The target is undecaprenyl-phosphate 4-deoxy-4-formamido-L-arabinose transferase.

Target sequence: MSPIQKLSIIMPAYNEGQSIHLILEKIKGVQLQAGINKEVIIVNDASTDNTEAAVLQYREANPELNILYICQPENRGKGAALHAGIARATGEYLIIQDADLEYDPQEYNDLLQPVLKGMADVVYGSRFMGSNPHRILFFWHTLGNNFLTFISNMFTNLNLTDMETCYKLFRTELIQGLVLREKRFGFEPEVTAKMARIPGIRIYEVGISYYGRTYAEGKKIGWQDGVRALYCILKYGLLRIK

Starting binder sequence: DHHEEIRRKRRQLFVIRQLIPIVAGMKEQADKDGDHDKYEALKELLDLIRELEEMLEKEIEEAEQ

Here is the predicted structure of the unmutated complex.
């Protein structure tokens, strides 16, 4: 018997009405190994466009895909949407899937490998490992991301190569047992610090593809996001807030 | 190991101290640029960094007693 029968896919969504069907179609097309079933949990962060209609229409047209739809009463941020989705997860493991197309769901099977071998509680995807396709980013943006990962590693005593990655796979009961506080930005440094403190935690890293966008193509990462990330690394890594 | 713990805290303190002038300089520049939101975020970060400096200094002092 596989240690996992169901994978919960947590998808925060805000104003993704033009594209959410595309990522859902990719998820539907993934054949998970070992007969693992999919549970998609979509948390709509009070979108102002047609995101809700797009999700409901897709769900009605595709009853074979298990979709749980949750709409927040008001915009609360990506972290809060993740918290709501994590709370509803019923799979033995869960994964975070942004509603954009920067990360490829076909790689769920790669992330599951350490889990299927009985070795992992947590698996991080890394845009900087392996030979998988990944878009070449500007040098200084990569250096900034590496700096944040380095500082996080120093305070968590981990050796991750890509702490900020979207693709994080967790044993559901472990992450549901955490008090997660960051409602807007900072989910990644917070969850990393708190997972690192769990006695006997088994964390693996697997190379993934990455199809990121530039600022000209609509990338929305700014200086404020980097400042907040560093703040959260220090707060949760060094202050050790539960 | 007690000595390894103290060395680890000293390395953390060193990094924290290097961040202080960098973040303070960035905060001053944000003020000159009139970027209020960036200034407030950097001020909050600097306040945390100074709190952490004091915490680490105290922990090292207590561990050496």
């Amino acid at each position: 018997m596989s240690p996992i029968q169901k994978l919960s896919i947590i998808m925060p969504a805000y104003n993704e009405g033009q594209s959410i069907h595309l990522i859902l179609e990719k998820i539907k097309g993934v054949q998970l190994q070992a007969g693992i079933n999919k549970e998609v949990i979509i948390v709509n962060d009070a979108s102002t466009d047609n995101t809700e209609a797009a999700v409901l229409q897709y769900r009605e047209a595709n009853p074979e895909l298990n979709i749980l739809y949750i709409c927040q009463p008001e915009n609360r941020g990506k972290g809060a949407a993740l918290h709501a989705g994590i709370a509803r997860a019923t799979g033995e493991y869960l994964i975070i899937q942004d509603a954009d197309l920067e990360y490829d769901p076909q790689e769920y099977n790669d992330l599951l490998q350490p889990v299927l071998k009985g070795m992992a509680d947590v698996v991080y995807g890394s845009r900087f490992m392996g030979s998988n396709p990944h878009r070449i980013l500007f040098f200084w943006h990569t250096l900034g991301n590496n700096f944040l990962t380095f500082i996080s590693n120093m305070f968590t005593n981990l050796n991750l190569t890509d702490m900020e990655t979207c693709y994080k796979l967790f044993r559901t009961e472990l992450i549901q047992g955490l008090v997660l506080r960051e409602k807007r930005f900072g989910f990644e440094p917070e969850v990393t610090a708190k997972m690192a403190r769990i006695p006997g935690i088994r964390i693996y890293e697997v190379g993934i593809s990455y199809y990121g966008r530039t600022y000209a193509e609509g990338k929305k990462i700014g200086w404020q996001d980097g400042v907040r990330a560093l703040y959260c690394i220090l707060k949760y890594g060094l202050l050790r807030i539960k | 190991d007690h000595h390894e713990e103290i060395r680890r805290k000293r390395r953390q303190l060193f990094v924290i101290r290097q961040l202080i002038p960098i973040v303070a300089g960035m905060k001053e520049q944000a003020d000159k640029d009139g970027d209020h939101d960036k200034y407030e975020a950097l001020k909050e970060l600097l306040d945390l960094i100074r709190e952490l400096e004091e915490m680490l200094e105290k922990e090292i002092e207590e561990a050496e007693q």

Every structure and outcome described here is a computed view of the interface, and none comes from a laboratory measurement.

The first variant puts leucine in place of Gln12, which sits on the binder's first helix against the target's Phe155 and Leu238. The mutation leaves the binder's predicted hold on the target much looser than that of the starting design. The complex no longer settles into a reliable arrangement, so there are no new contacts to read. Leucine would seem to suit such greasy neighbors, but it cannot hydrogen bond, and the glutamine amide may be doing polar work here.

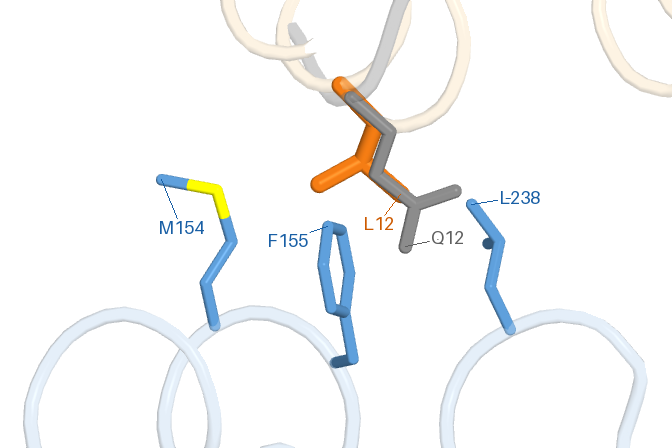
Leucine in place of Gln12, laid onto the earlier pose near Met154, Phe155 and Leu238, with the old side chain gray, the new one orange and the target's residues blue. Only one of the repeated predictions is pictured each time, with dashes for its possible hydrogen bonds; some don't hold up in repeat predictions, and the text doesn't count them.

On the second helix, methionine goes in place of Leu52, which rests on the target's Leu234, Leu238 and Leu239. With this mutation the complex is expected to form less readily. Methionine reaches the same leucines, so the contacts alone do not explain the loss; a longer, more flexible chain may simply fit less comfortably.

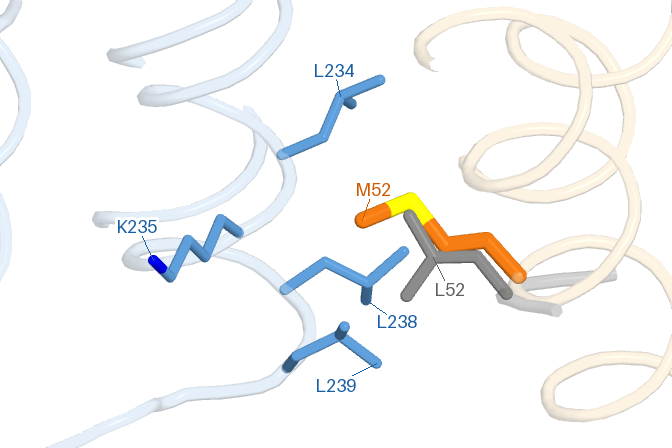
Methionine in place of Leu52, with the target's Leu234, Lys235, Leu238 and Leu239.

Next comes tryptophan in place of the binder's Val15, which touches the target's Met154. Owing to this mutation, the modelled complex weakens sharply, and the binder's placement becomes uncertain. The large, rigid indole may be hard to accommodate here, though that need not hold for every bigger side chain.

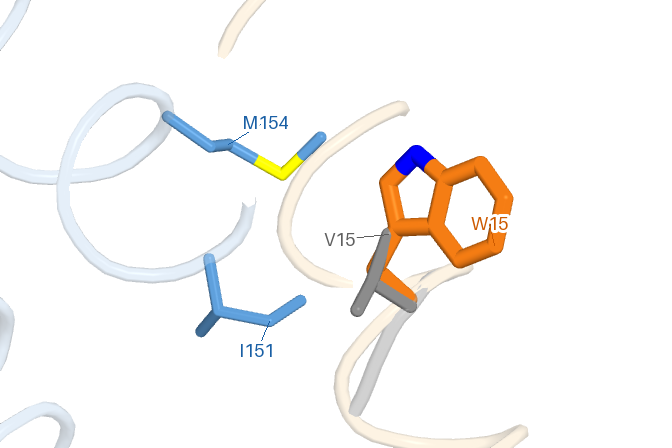
Tryptophan in place of Val15, laid onto the earlier pose beside the target's Ile151 and Met154.

A combined variant has isoleucine in place of Val15, serine in place of Met26 and isoleucine in place of Leu48. Val15 meets the target's Met154, Met26 has no lasting contact, and Leu48 lies among the target's Tyr231, Leu234, Lys235 and Leu239. The combination is predicted to reduce affinity greatly, and it yields no dependable structure of the complex. Branching close to the backbone could disturb the fit at position 48, or losing Met26 could loosen the binder's own fold, but the effects cannot be separated.

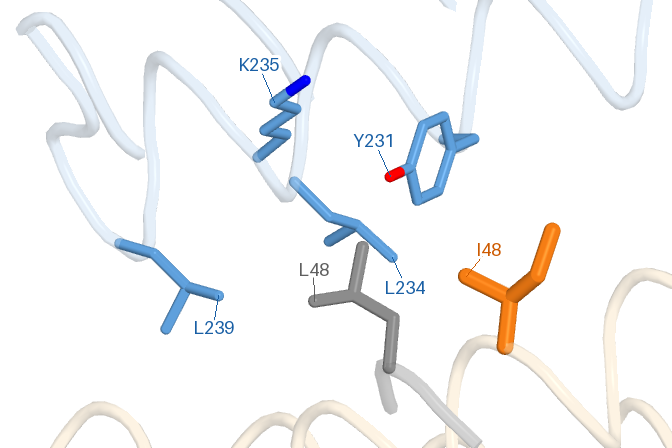
Isoleucine in place of Leu48, with the target's Tyr231, Leu234, Lys235 and Leu239.

Another variant has leucine in place of Asp37, a second-helix residue with no persistent contact to the target. This leaves the computed hold far looser than in the running best, still the starting design, and the binder finds no well-defined position. No lost contact accounts for that. Acidic residues are favorable near the start of a helix, so the cost may lie within the binder.

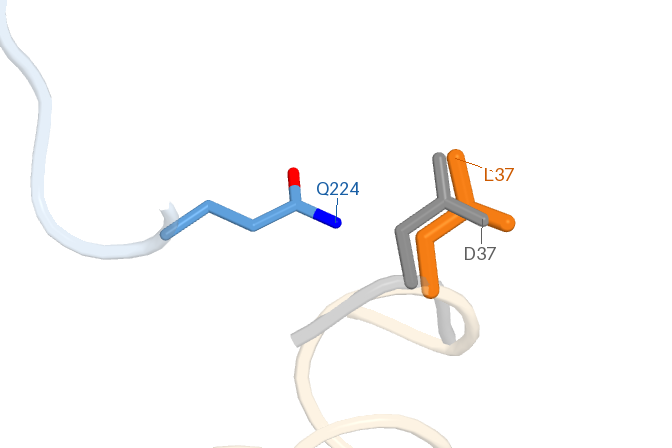
Leucine in place of Asp37, laid onto the earlier pose near the target's Gln224.

Histidine in place of Asp37 is then combined with tryptophan in place of Glu44 and valine in place of Glu51. Asp37 stays clear of the target, Glu44 leans on its Tyr231, and Glu51 grazes its Leu239. With these mutations the complex is predicted to form much less readily, and its geometry is unresolved. The variant strips three acidic groups from a helix that lies near the target's Arg228 and Lys235, which may matter, but no single mutation can be blamed.

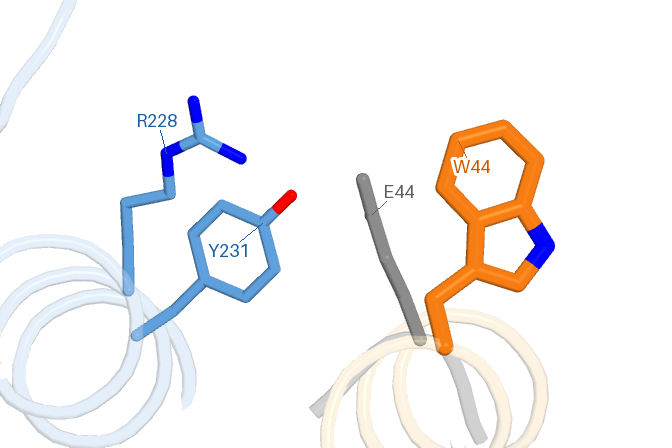
Tryptophan in place of Glu44, laid onto the earlier pose with the target's Arg228 and Tyr231.

Now tyrosine goes in place of the binder's Leu45, which nestles against the target's Val227, Leu230 and Tyr231. The predicted complex weakens severely as a result, with no trustworthy binding mode left. The site probably depends on leucine's shape, and a broad ring tipped with a hydroxyl would be an awkward substitute.

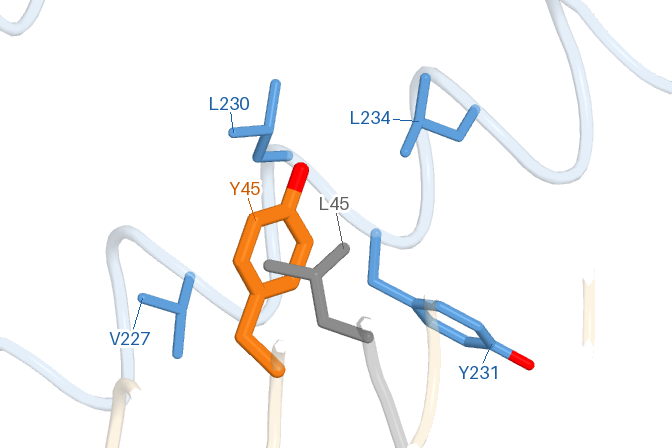
Tyrosine in place of Leu45, with the target's Val227, Leu230, Tyr231 and Leu234.

The same region receives tyrosine in place of Glu44, isoleucine in place of Leu45 and serine in place of Glu51. The original residues touch the target at Tyr231, at Val227, Leu230 and Tyr231, and lightly at Leu239, respectively. In the computed complex this is a strongly affinity-reducing change, and the binder cannot be placed with any assurance. Isoleucine and serine are both poorer helix formers than the residues they replace, which could add to the cost of losing Glu44.

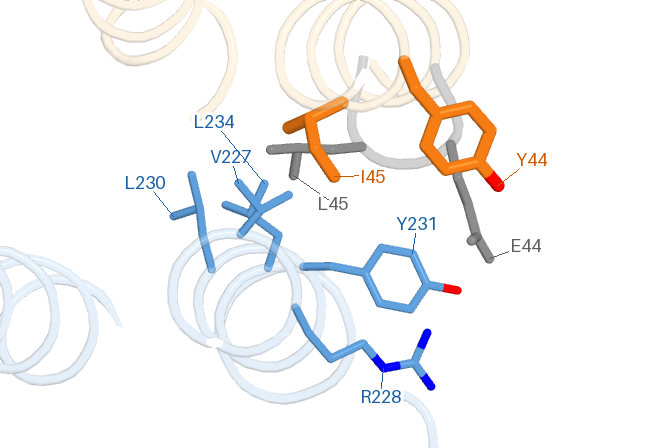
Isoleucine in place of Leu45 and tyrosine in place of Glu44, with the target's Val227, Arg228, Leu230 and Tyr231.

A related variant has phenylalanine in place of Glu44, isoleucine in place of Leu45 and tyrosine in place of Leu56. Glu44 and Leu45 flank the target's Tyr231, while Leu56 rests on its Leu238. These mutations leave the predicted hold much looser, again without a settled arrangement. Every aromatic residue tried at position 44 has accompanied a large loss, although always alongside other mutations.

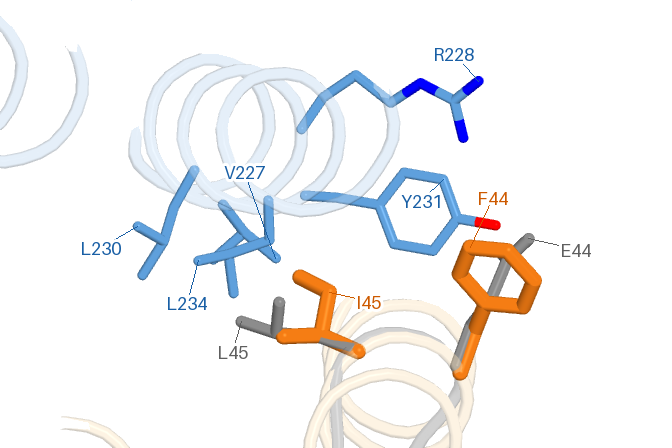
Isoleucine in place of Leu45 and phenylalanine in place of Glu44, laid onto the earlier pose near the target's Val227, Arg228, Leu230 and Tyr231.

Glutamate then goes in place of the binder's Ile49, which contacts the target's Leu234. With this mutation the complex is expected to form more readily, and the variant becomes the running best. Glu49 only brushes Leu234, while the binder's Glu44 gains a salt bridge to the target's Arg228. The benefit may be indirect: an unbranched, helix-friendly residue could let the second helix settle differently against the target.

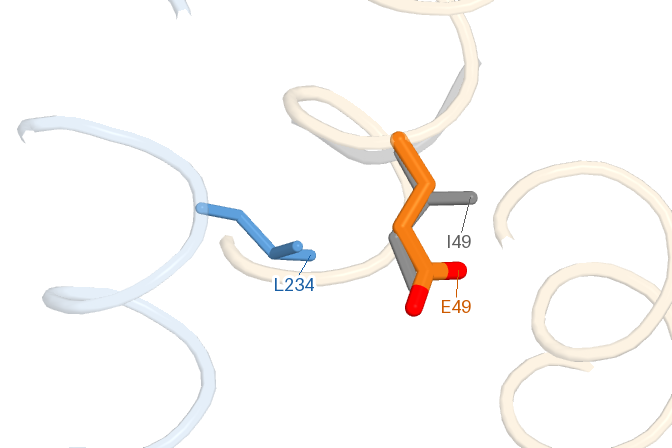
Glutamate in place of Ile49, beside the target's Leu234.

With Glu49 carried forward, the next variant has tryptophan in place of Ala41, tyrosine in place of Leu52 and valine in place of Met55. Ala41 sits against the target's Trp223, Leu52 against Leu234, Leu238 and Leu239, and Met55 against Leu238. Owing to these mutations, the modelled complex weakens drastically and loses any clear geometry. Crowding by the two large rings is a plausible cause, though neither is tested alone.

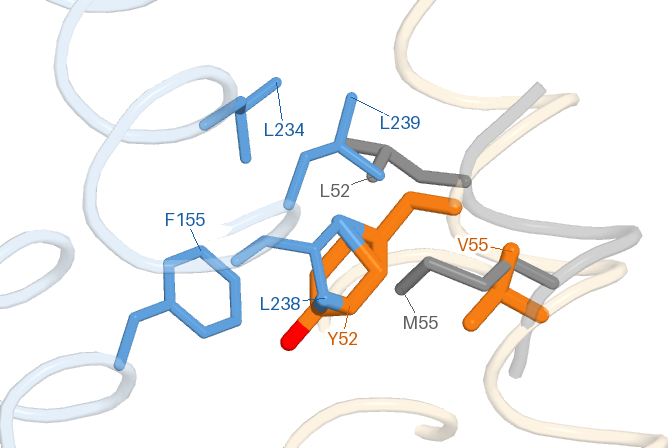
Tyrosine in place of Leu52 and valine in place of Met55, with the target's Phe155, Leu234, Leu238 and Leu239.

Back on the first helix, alanine goes in place of Ile16, which in the running best touches the target's Leu234. The prediction is a large reduction in affinity. Ala16 keeps no consistent contact, and the salt bridge between the binder's Glu44 and the target's Arg228 disappears too. A methyl group is evidently too short to reach the hydrophobic surface, and the distant loss suggests that Ile16 helps seat the whole binder.

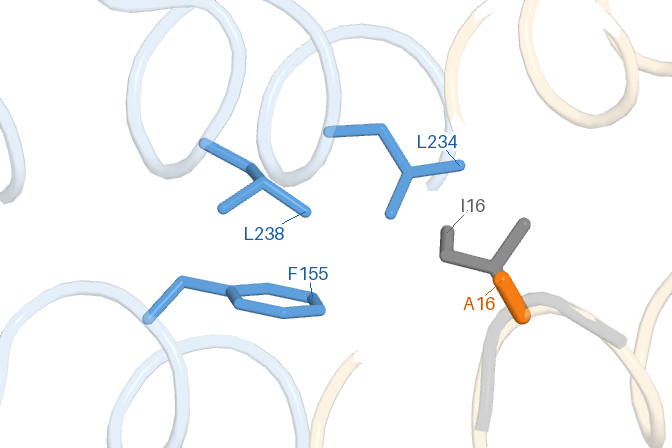
Alanine in place of Ile16, with the target's Phe155, Leu234 and Leu238.

Another variant has alanine in place of Glu28, glutamate in place of Asp37 and alanine in place of Glu61. Of these, only Asp37 now reaches the target, just skimming Trp223. The mutations leave the predicted hold about as it was, and they are not kept. Glu37 lies against Trp223 and hydrogen bonds to the target's Gln224, while both alanines stay out of the interface. These added contacts at the rim seem to be worth little.

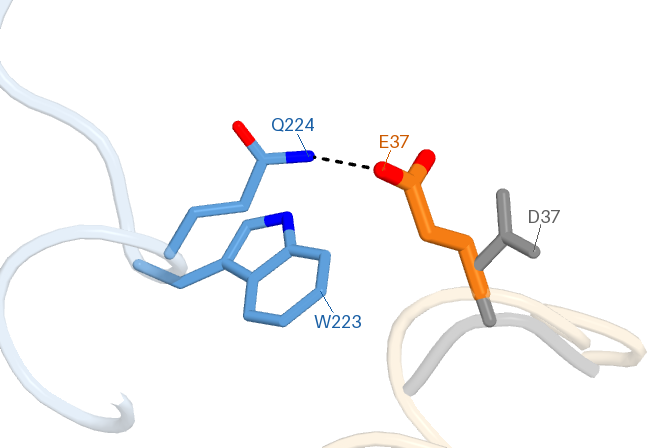
Glutamate in place of Asp37, with the target's Trp223 and Gln224.

Next, methionine in place of Ile22 is joined by valine in place of Glu51 and glycine in place of Leu52. Ile22 has no regular contact with the target, Glu51 grazes its Leu239, and Leu52 lies on its Leu234, Leu238 and Leu239. The complex is predicted to form more readily, and all three mutations pass into the running best. Met22 stays off the target, Val51 presses on Leu239, and Gly52 makes only glancing contact with Leu238 and Leu239. Elsewhere the binder's Leu19 gains the target's Phe147 and its Leu56 gains Leu238, while the Glu44 salt bridge is lost. Removing bulk at position 52 may let the surfaces approach more closely, which would fit the losses with methionine and tyrosine there, but the credit belongs to the set.

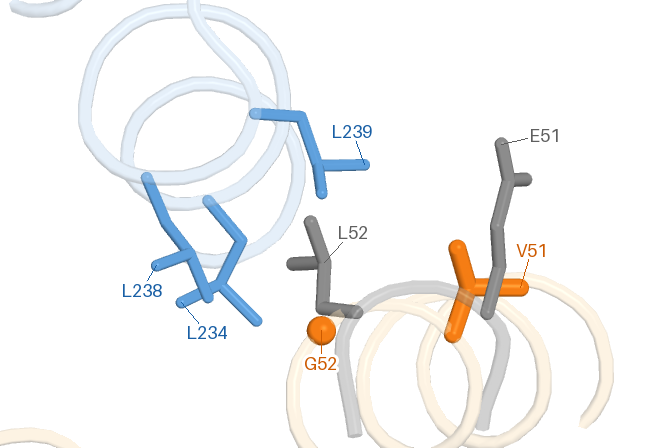
Glycine in place of Leu52 and valine in place of Glu51, with the target's Leu234, Leu238 and Leu239.

On this background, lysine goes in place of the binder's Arg10, which does not engage the target. The computed complex stays about as stable as before, and the running best is unchanged. Lys10 also makes no lasting contact, as one would expect of a charge-preserving swap outside the interface.

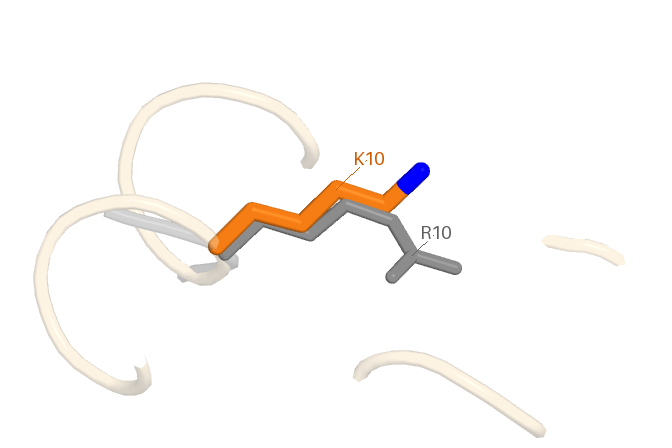
Lysine in place of Arg10, with no target residue close enough to be drawn.

A further variant has methionine in place of Arg11, phenylalanine in place of Leu45 and isoleucine in place of Leu48. Arg11 brushes the target's Met154, Leu45 meets Leu230 and Tyr231, and Leu48 meets Tyr231, Leu234, Lys235 and Leu239. Together the mutations are predicted to lower affinity substantially. The new residues keep those partners, and Phe45 even adds Leu234. However, the binder's Leu19 loses Phe147, and its Lys9 comes close to the target's like-charged Arg240. The altered shapes at positions 45 and 48 may shift the binder unfavorably, although neither is isolated here.

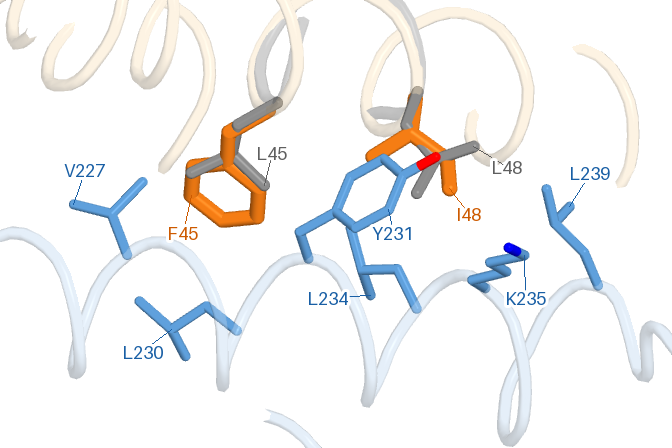
Isoleucine in place of Leu48 and phenylalanine in place of Leu45, with the target's Leu230, Tyr231, Leu234, Lys235 and Leu239.

Glutamate in place of Asp37, which lightly touches the target's Trp223, is now tried alone. It leaves the modelled hold essentially as it was and is not carried forward. The longer chain lies more fully against Trp223, to no clear benefit. Set beside the earlier leucine result, this suggests that keeping the acid matters more than extending its reach.

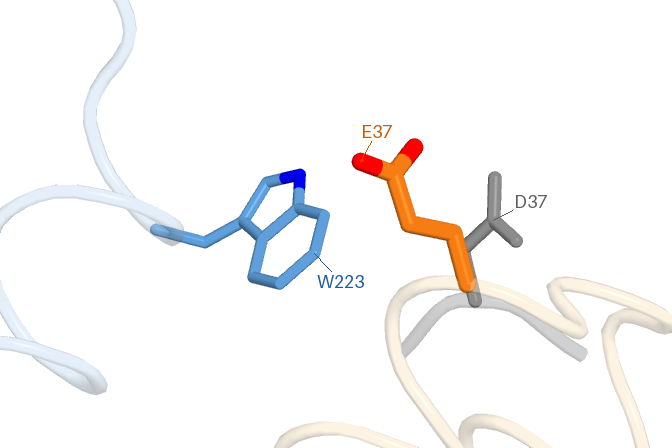
Glutamate in place of Asp37, beside the target's Trp223.

Another combination has phenylalanine in place of Val15, valine in place of Leu42 and valine in place of Met55. Val15 touches the target's Met154, Leu42 skims Val227, and Met55 lies across Leu238 and Leu239. The complex is expected to form about as readily as with the running best, which stays in place. Phe15 spreads over Phe147, Phe150, Ile151 and Met154, and Val42 still skims Val227. Meanwhile Val55 keeps only Leu239, and the binder's Leu19 loses Phe147. The gains and losses may cancel, but position 15 can evidently hold a ring smaller than tryptophan's in this setting.

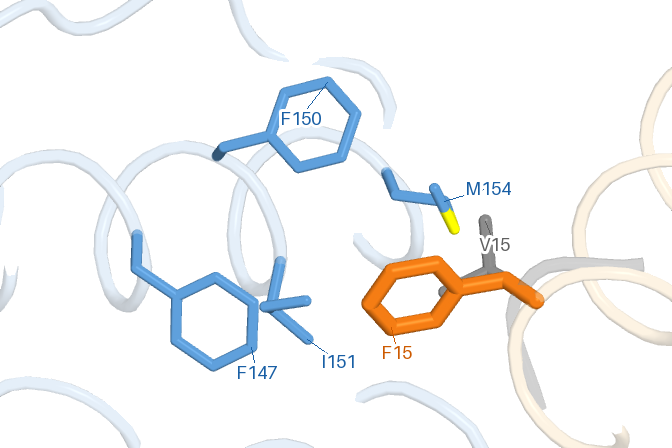
Phenylalanine in place of Val15, with the target's Phe147, Phe150, Ile151 and Met154.

The best design overall carries methionine in place of Ile22, glutamate in place of Ile49, valine in place of Glu51 and glycine in place of Leu52. It is predicted to bind far better than the starting design, and its interface is modelled with confidence.

Final binder sequence: DHHEEIRRKRRQLFVIRQLIPMVAGMKEQADKDGDHDKYEALKELLDLERVGEEMLEKEIEEAEQ

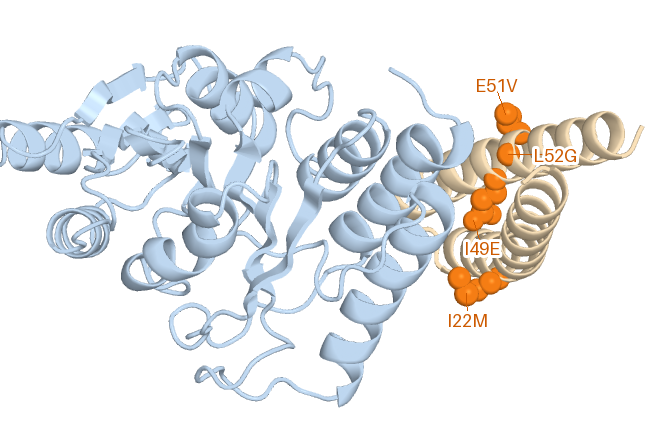
The whole final complex, with the target pale blue, the binder pale orange and the side chains that differ from the start as orange spheres.

The predictions favor a binder that covers this largely hydrophobic helical surface with moderately sized side chains. On the binder's first helix, they favor glutamine at position 12, which in the final model rests on the target's Phe155 and hydrogen bonds to the backbone of Met154. Position 16 needs a substantial aliphatic side chain to reach Phe155, Leu234 and Leu238, while Val15 and Leu19 cover Met154 and Phe147.

On the second helix, the predictions favor leucines at positions 45 and 48, along the target's stretch from Leu230 to Leu239, and glutamate at 44, which ends up hydrogen bonded to Tyr231. Lys38 and Ala41 meet the target's Trp223, and Val51, Met55 and Leu56 cover its Leu238 and Leu239. Glutamate is preferred to isoleucine at 49, an acid suits 37, and glycine does well at 52 in the company of Val51 and Met22.

The predictions disfavor leucine at 12 or 37, tryptophan at 15, alanine at 16, tyrosine at 45 and methionine at 52. Aromatic residues at 44 and isoleucine at 45 or 48 are also best avoided, though that evidence comes only from combined mutations. Extra hydrophobic bulk and extra contacts do not in themselves improve the predicted binding; what seems to count is whether both helices can sit well against the target together.